# Editing a nanobody against a bacterial isomerase

An asparagine sits where a helix gives way to a loop on 5-carboxymethyl-2-hydroxymuconate isomerase from Acinetobacter. That corner and a neighboring helix dotted with acidic side chains form the site for our nanobody.

Target sequence: MPHIHLEYSDQLQALEMKPLLSRINRTLVENGLFGNASDIKSRAICQQDYVIGLDESAQAYVHAKISILKGRSTALKQEISRTVLEVLQDYLPPQNELTLQLCVEILEMDPDIYSKAIIHP

Starting nanobody: EVKLVESGGGLVQPGGSLRLSCAASGFEFEVTIMGWYRQTPGKQRDLVADILVLGETNYGDSVKGRFTISRDNTKNTVYLQMNSLKPEDTAVYYCARIRVRGGLRYPYWGQGTQVTVSS

In silico complex, binder last:
């Protein structure tokens, strides 16, 4: 189950996003925040059409949405978001003349309407 | 203020058992990796066992099968059950709060409790 979507503005398109996604997944596993590493599915989507605020200054963003099933404590959800934010901060160096906003949110899915299957080779 | 208070150490005969306890405060215990380290004179502190946020456990090779780490999030307490104790297990045992960043471990230790295994 956990699904991770990174949405980011195209000023960052030169950054290698697969290594970032791998580091996020590894860090979550190393901290014991998810029990099965193979369940974590992470992807990144570059966005060309966006506005930040009033479009009056040079800004970029990375927005991580982390979808998990309901039932985890607020403290655990906060630790997941804090951990991912820390990985983003470590991976994304300061950008010259560009303010970078890093945002991580936890989204909860209802287990009664979430469906999953595994097809083995 | 992070506080880790170990208890349960003492003198025990080979083959005996001890249960160490560590009462923790000053941080969000339920979302923290906890562990036990030990140190003999003149040597570095070695990881004995850790317990991850969701309860997965890891052990040093020399204690695997004899020691069991557990946690009680309602009491902010981590335990080390030590069975089949050997003279080689004689050490100061430290409770630790462990952070992992960039694949590296950053323990914060308590004051320690002495365990002595001798006939």
């Amino acid at each position: 189950m956990p699904h991770i979507h990174l949405e980011y503005s195209d000023q960052l398109q030169a950054l290698e996003m697969k290594p970032l996604l791998s580091r996020i997944n590894r860090t979550l596993v190393e901290n014991g925040l998810f029990g099965n590493a193979s369940d974590i599915k992470s992807r990144a989507i570059c966005q060309q059409d966006y506005v930040i605020g009033l479009d009056e200054s040079a800004q970029a963003y990375v927005h991580a949405k982390i979808s998990i099933l309901k039932g985890r404590s607020t403290a655990l959800k906060q630790e997941i978001s804090r951990t991912v934010l820390e990985v983003l901060q470590d991976y994304l160096p300061p950008q010259n003349e560009l303010t970078l906003q890093l945002c991580v949110e936890i989204l909860e899915m209802d287990p009664d309407i979430y469906s999953k299957a595994i097809i083995h080779p | 203020e992070v506080k880790l208070v170990e208890s349960g150490g003492g003198l025990v005969q080979p083959g005996g058992s001890l249960r160490l306890s560590c009462a923790a405060s000053g941080f969000e215990f339920e979302v923290t990796i906890m562990g036990w380290y030990r140190q003999t004179p003149g040597k570095q502190r070695d990881l004995v066992a850790d317990i991850l946020v969701l309860g997965e456990t890891n052990y040093g090779d020399s204690v695997k099968g004899r020691f069991t780490i557990s946690r009680d999030n309602t009491k902010n307490t981590v335990y080390l059950q030590m069975n089949s104790l050997k003279p080689e297990d004689t050490a100061v045992y430290y409770c630790a709060r462990i952070r992992v960043r960039g694949g590296l471990r950053y323990p914060y230790w308590g004051q320690g409790t002495q365990v002595t295994v001798s006939s």

Nothing here is measured in a lab: every structure and outcome is a computer prediction. A script makes each variant by editing the best nanobody so far, called the incumbent. Residues are numbered sequentially along each chain, not by an antibody scheme.

## 1. What does V31K+V100T do?

The pair is predicted to weaken binding. In the incumbent, V31 in CDR1 rests against the target's A75, L76 and E79. V100 in CDR3 lies on target E30 and makes a backbone hydrogen bond to N31, the corner asparagine.

The variant cannot be placed reliably on the target. Lysine may be too long and polar for the patch around A75 and L76, but either edit could be responsible.

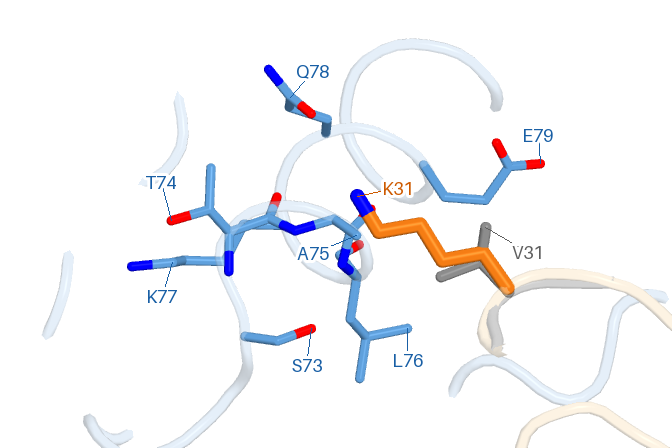
V31K overlaid on the incumbent's pose near target A75, L76 and E79, with the old side chain gray, the new one orange and target residues blue. Dashes in these pictures mark polar contacts in a single prediction; the text goes by what most predictions agree on, which may be fewer bonds.

## 2. How does I33M+P107V fare?

It is predicted to be harmless but no improvement, so the incumbent stays. I33 in CDR1 sits against target N31, whereas methionine only grazes target E30. Neither proline nor valine at CDR3 position 107 keeps steady contact. The binder's R99 gains a salt bridge to target E86, with no net benefit.

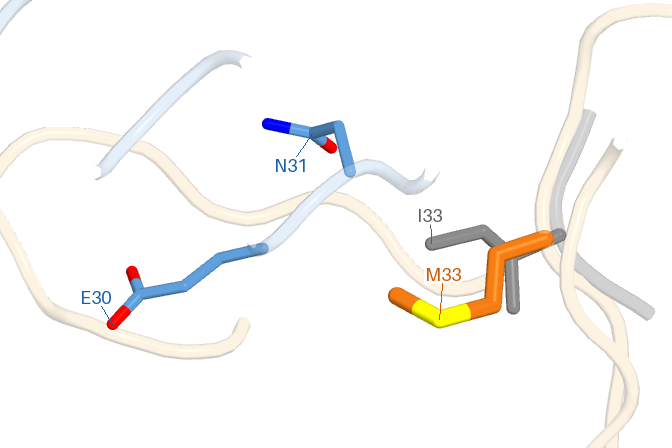
I33M beside target E30 and N31.

## 3. What happens with L54I?

This edit is predicted to be harmful. L54 in CDR2 nestles against the target loop's L33 and F34, and with isoleucine no dependable pose emerges. Both side chains are hydrophobic and equal in size, but isoleucine branches closer to the backbone, which suggests that shape matters here.

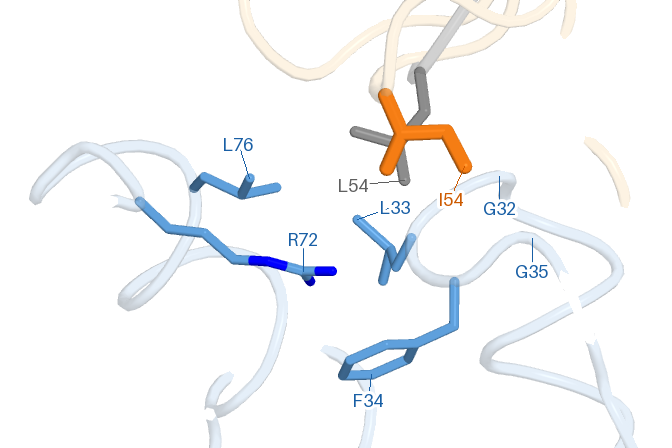
L54I beside target G32, L33 and F34.

## 4. What comes of V31D+R101Y?

The combination is predicted to weaken binding. The incumbent's V31 touches target A75, L76 and E79, while R101 in CDR3 forms salt bridges with target E86 and D90. The variant's placement is uncertain. Aspartate could be repelled by E79, and tyrosine cannot form salt bridges, but the two effects are not separated.

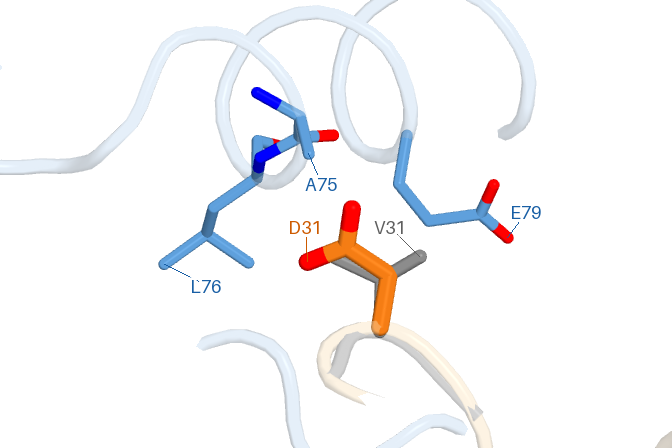
V31D overlaid on the incumbent's pose near target A75, L76 and E79.

## 5. How about L54I+R101G?

Together they are predicted to be harmful. The variant reshapes the side chain facing target L33 and F34, removes the one reaching E86 and D90, and finds no convincing fit. Since L54I is unfavorable alone, we learn little about the glycine.

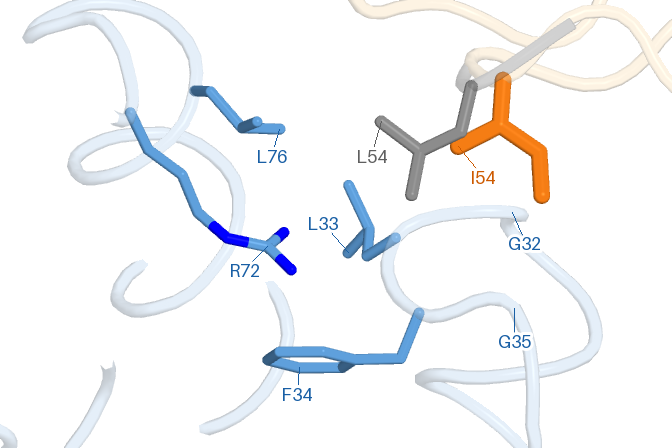
L54I with the target loop from G32 to G35.

## 6. Where does V53N+R101K lead?

These edits are predicted to weaken binding. V53 in CDR2 leans on target L33, a hydrophobic partner that may suit asparagine poorly. Lysine keeps R101's charge but lacks the broad tip that pairs with target E86 and D90. Without a trustworthy pose, either explanation remains possible.

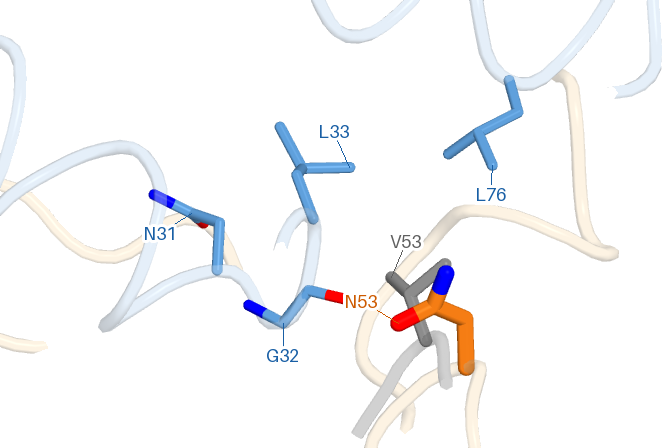
V53N near target N31, G32, L33 and L76.

## 7. What does R101L do?

R101L is predicted to strengthen binding, and this variant becomes the incumbent. Leucine gives up arginine's salt bridges to target E86 and D90, instead lying against both residues and V87. Acidic side chains have nonpolar stems, and together with the valine these may form a good seat for leucine.

Elsewhere, the binder's V53 gains a backbone-to-backbone hydrogen bond with target N31, L54 meets target G32, and G102 makes a backbone hydrogen bond to target T27. The binder's own E30 stops resting on target A75.

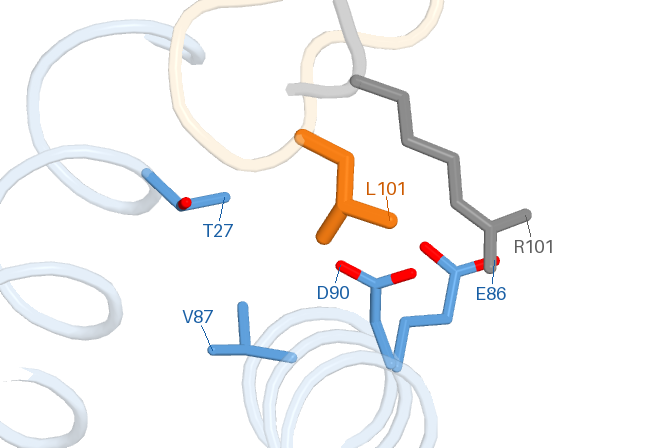
R101L among target T27, E86, V87 and D90.

## 8. How does V31D+L54I compare?

It is predicted to be very harmful. In the incumbent, V31 meets target A75, L76 and E79, and L54 meets target G32 and L33. The variant has no reliable pose. An acid near E79 and an altered branch against the loop could both contribute.

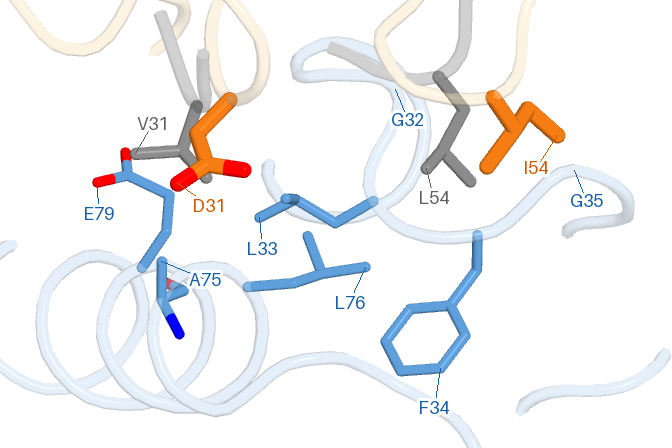
V31D+L54I with target G32, L33, A75, L76 and E79.

## 9. What follows from R99N?

This edit is predicted to weaken binding sharply. R99 in CDR3 forms a salt bridge with target E86, despite lying near the positively charged R82 on the same helix. Asparagine is neutral and probably too short to reach E86, and the modelled complex becomes uncertain.

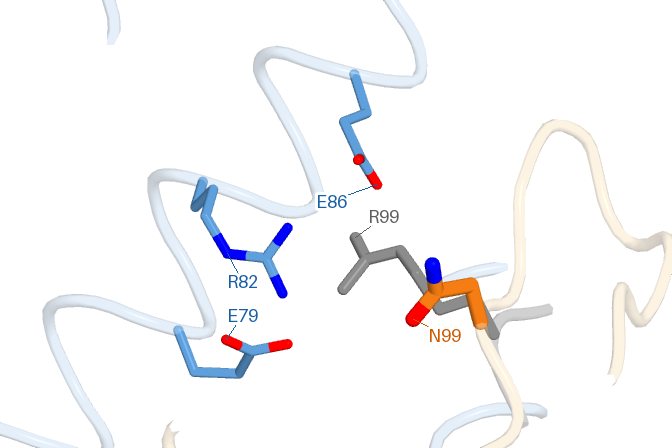
R99N overlaid on the incumbent's pose near target E79, R82 and E86.

## 10. What about V100Y+G102A?

The pair is predicted to be helpful, and both edits join R101L in the incumbent. Tyrosine keeps valine's contact with target E30 and its backbone hydrogen bond to N31. Alanine keeps glycine's backbone bond to target T27 and adds contact with R23. The binder's R99 also gains a salt bridge to target E79.

The larger side chains may cover the helix more fully, though neither edit can be credited alone.

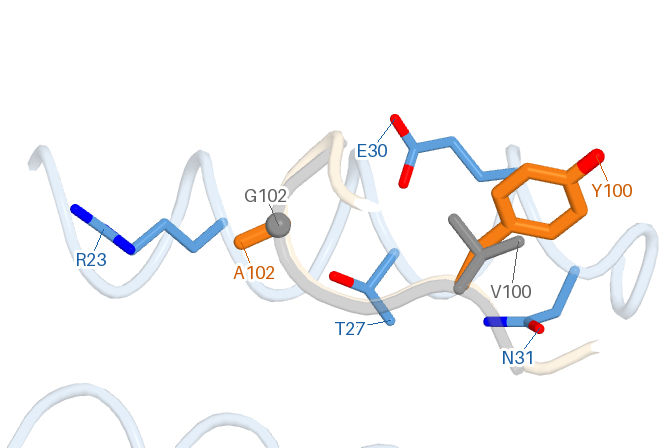
V100Y+G102A along target R23, T27, E30 and N31.

## 11. How does I33R+Y100I turn out?

This variant is predicted to weaken binding greatly. Both positions engage target N31 in the incumbent: I33 sits against it, and Y100 makes a backbone hydrogen bond to it while lying on target E30. After the edits, no clear pose is found. Arginine might crowd this corner, or the tyrosine ring might be missed.

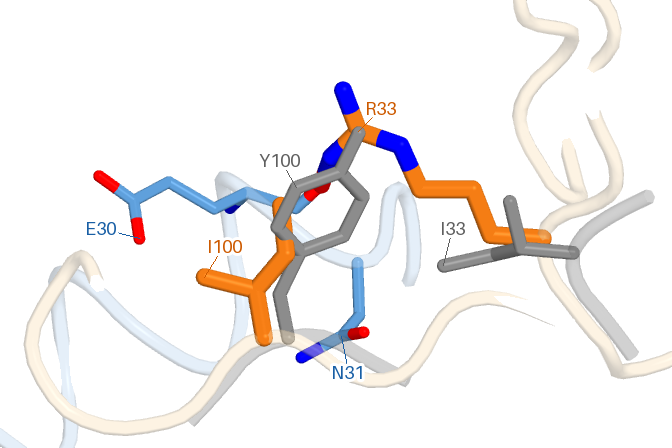
I33R+Y100I around target E30 and N31.

## 12. What happens with A102F?

A102F is predicted to be very harmful. Like alanine, phenylalanine touches target R23 and makes a backbone hydrogen bond to T27, and it also reaches R26. These contacts do not explain the loss, a reminder that touching more of the target need not improve a design.

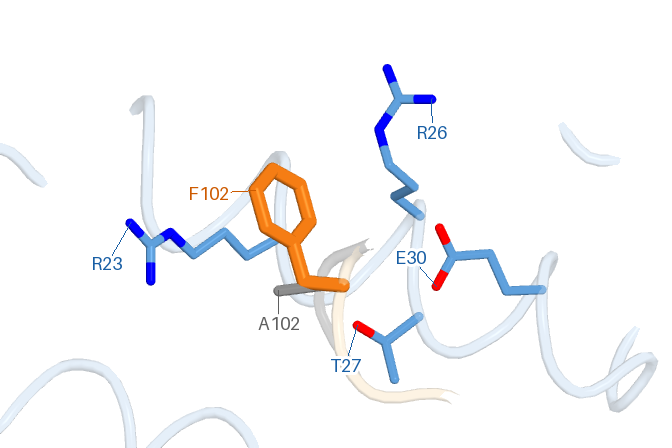
A102F beside target R23, R26, T27 and E30.

## 13. What comes of V31I+L101A?

The two edits are predicted to weaken binding substantially. Isoleucine adds bulk where V31 meets target A75, L76 and E79, while alanine removes most of the side chain lying on target E86, V87 and D90. The variant's placement is unresolved, so crowding and lost packing are both plausible.

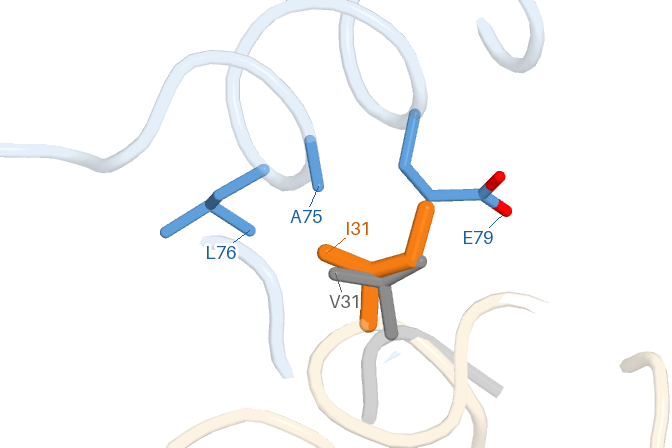
V31I near target A75, L76 and E79.

## 14. How does R99G fare?

It is predicted to be strongly harmful. The incumbent's R99 forms salt bridges with target E79 and E86 and a hydrogen bond with T83. Glycine has no side chain to offer them, and no credible pose results. Taken with R99N, this suggests that arginine's reach and charge help anchor CDR3.

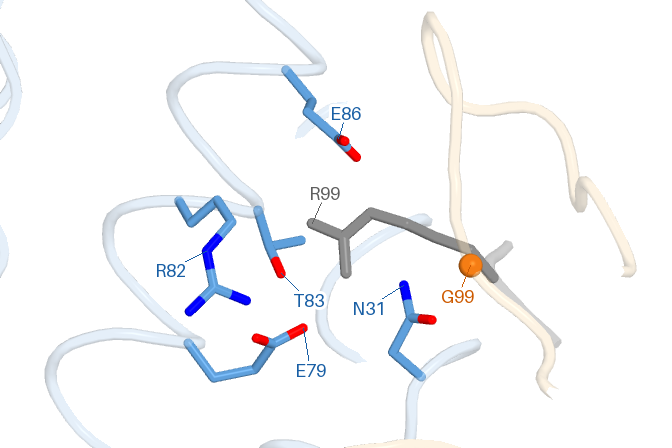
R99G overlaid on the incumbent's pose near target E79, R82, T83 and E86.

## 15. What does E28T+I33V do?

These CDR1 edits are predicted to strengthen binding greatly, and both pass into the incumbent. E28 only brushes target A75, and threonine makes no lasting contact. V33 sits against target N31, as isoleucine does.

Such small contact changes do not account for the gain. Removing a negative charge near an acidic helix might help, as might a smaller residue beside N31, but neither edit is tested alone.

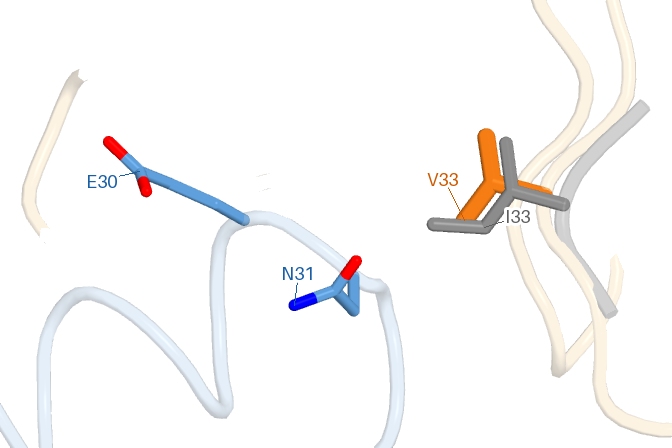
I33V beside target E30 and N31.

## 16. Where does L101R lead?

Restoring arginine is predicted to be harmful, so leucine stays. Arginine makes a salt bridge to target D90 but gives up leucine's packing across E86, V87 and D90. The binder's R99 also loses its hydrogen bond and packing with target T83. As in variant 7, a nonpolar fit appears to be worth more here than pairing charges.

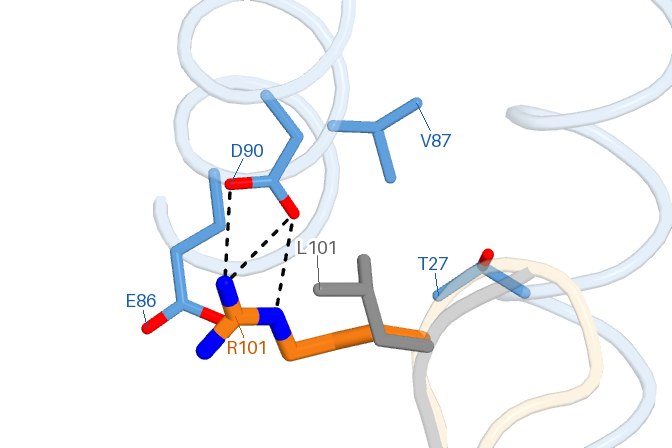
L101R among target T27, E86, V87 and D90.

## What does this target want?

The best design is variant 15, which carries E28T+I33V+V100Y+R101L+G102A. It has a confidently modelled interface and is predicted to bind far better than the starting nanobody.

Final sequence: EVKLVESGGGLVQPGGSLRLSCAASGFTFEVTVMGWYRQTPGKQRDLVADILVLGETNYGDSVKGRFTISRDNTKNTVYLQMNSLKPEDTAVYYCARIRYLAGLRYPYWGQGTQVTVSS

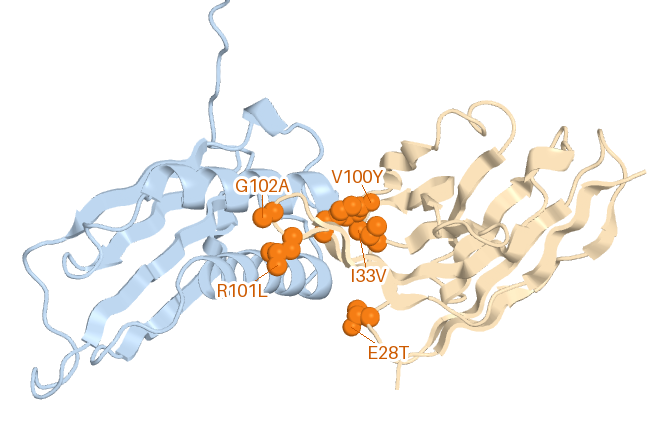
The final complex, with the target pale blue, the binder pale orange and the side chains that differ from the start as orange spheres.

Along the target's acidic helix, the predictions favor a mix of charge and nonpolar packing. Binder position 99 suits a long, positive arginine that reaches target E79, T83 and E86, while position 101 suits leucine lying across E86, V87 and D90. A compact valine at binder position 31 covers target A75, L76 and E79.

Around target N31, they favor valine at binder position 33 and tyrosine at 100, with a small alanine at 102 against target R23, though each arrives with a partner edit. The binder's hydrophobic L52, V53 and L54 cover target N31 through F34, and backbone hydrogen bonds tie CDR2 and CDR3 to this corner.

The predictions argue most directly against isoleucine at binder position 54, short neutral residues at 99, arginine at 101 and bulky phenylalanine at 102. Charged or larger residues at 31 also look best avoided, although that evidence comes only from paired edits.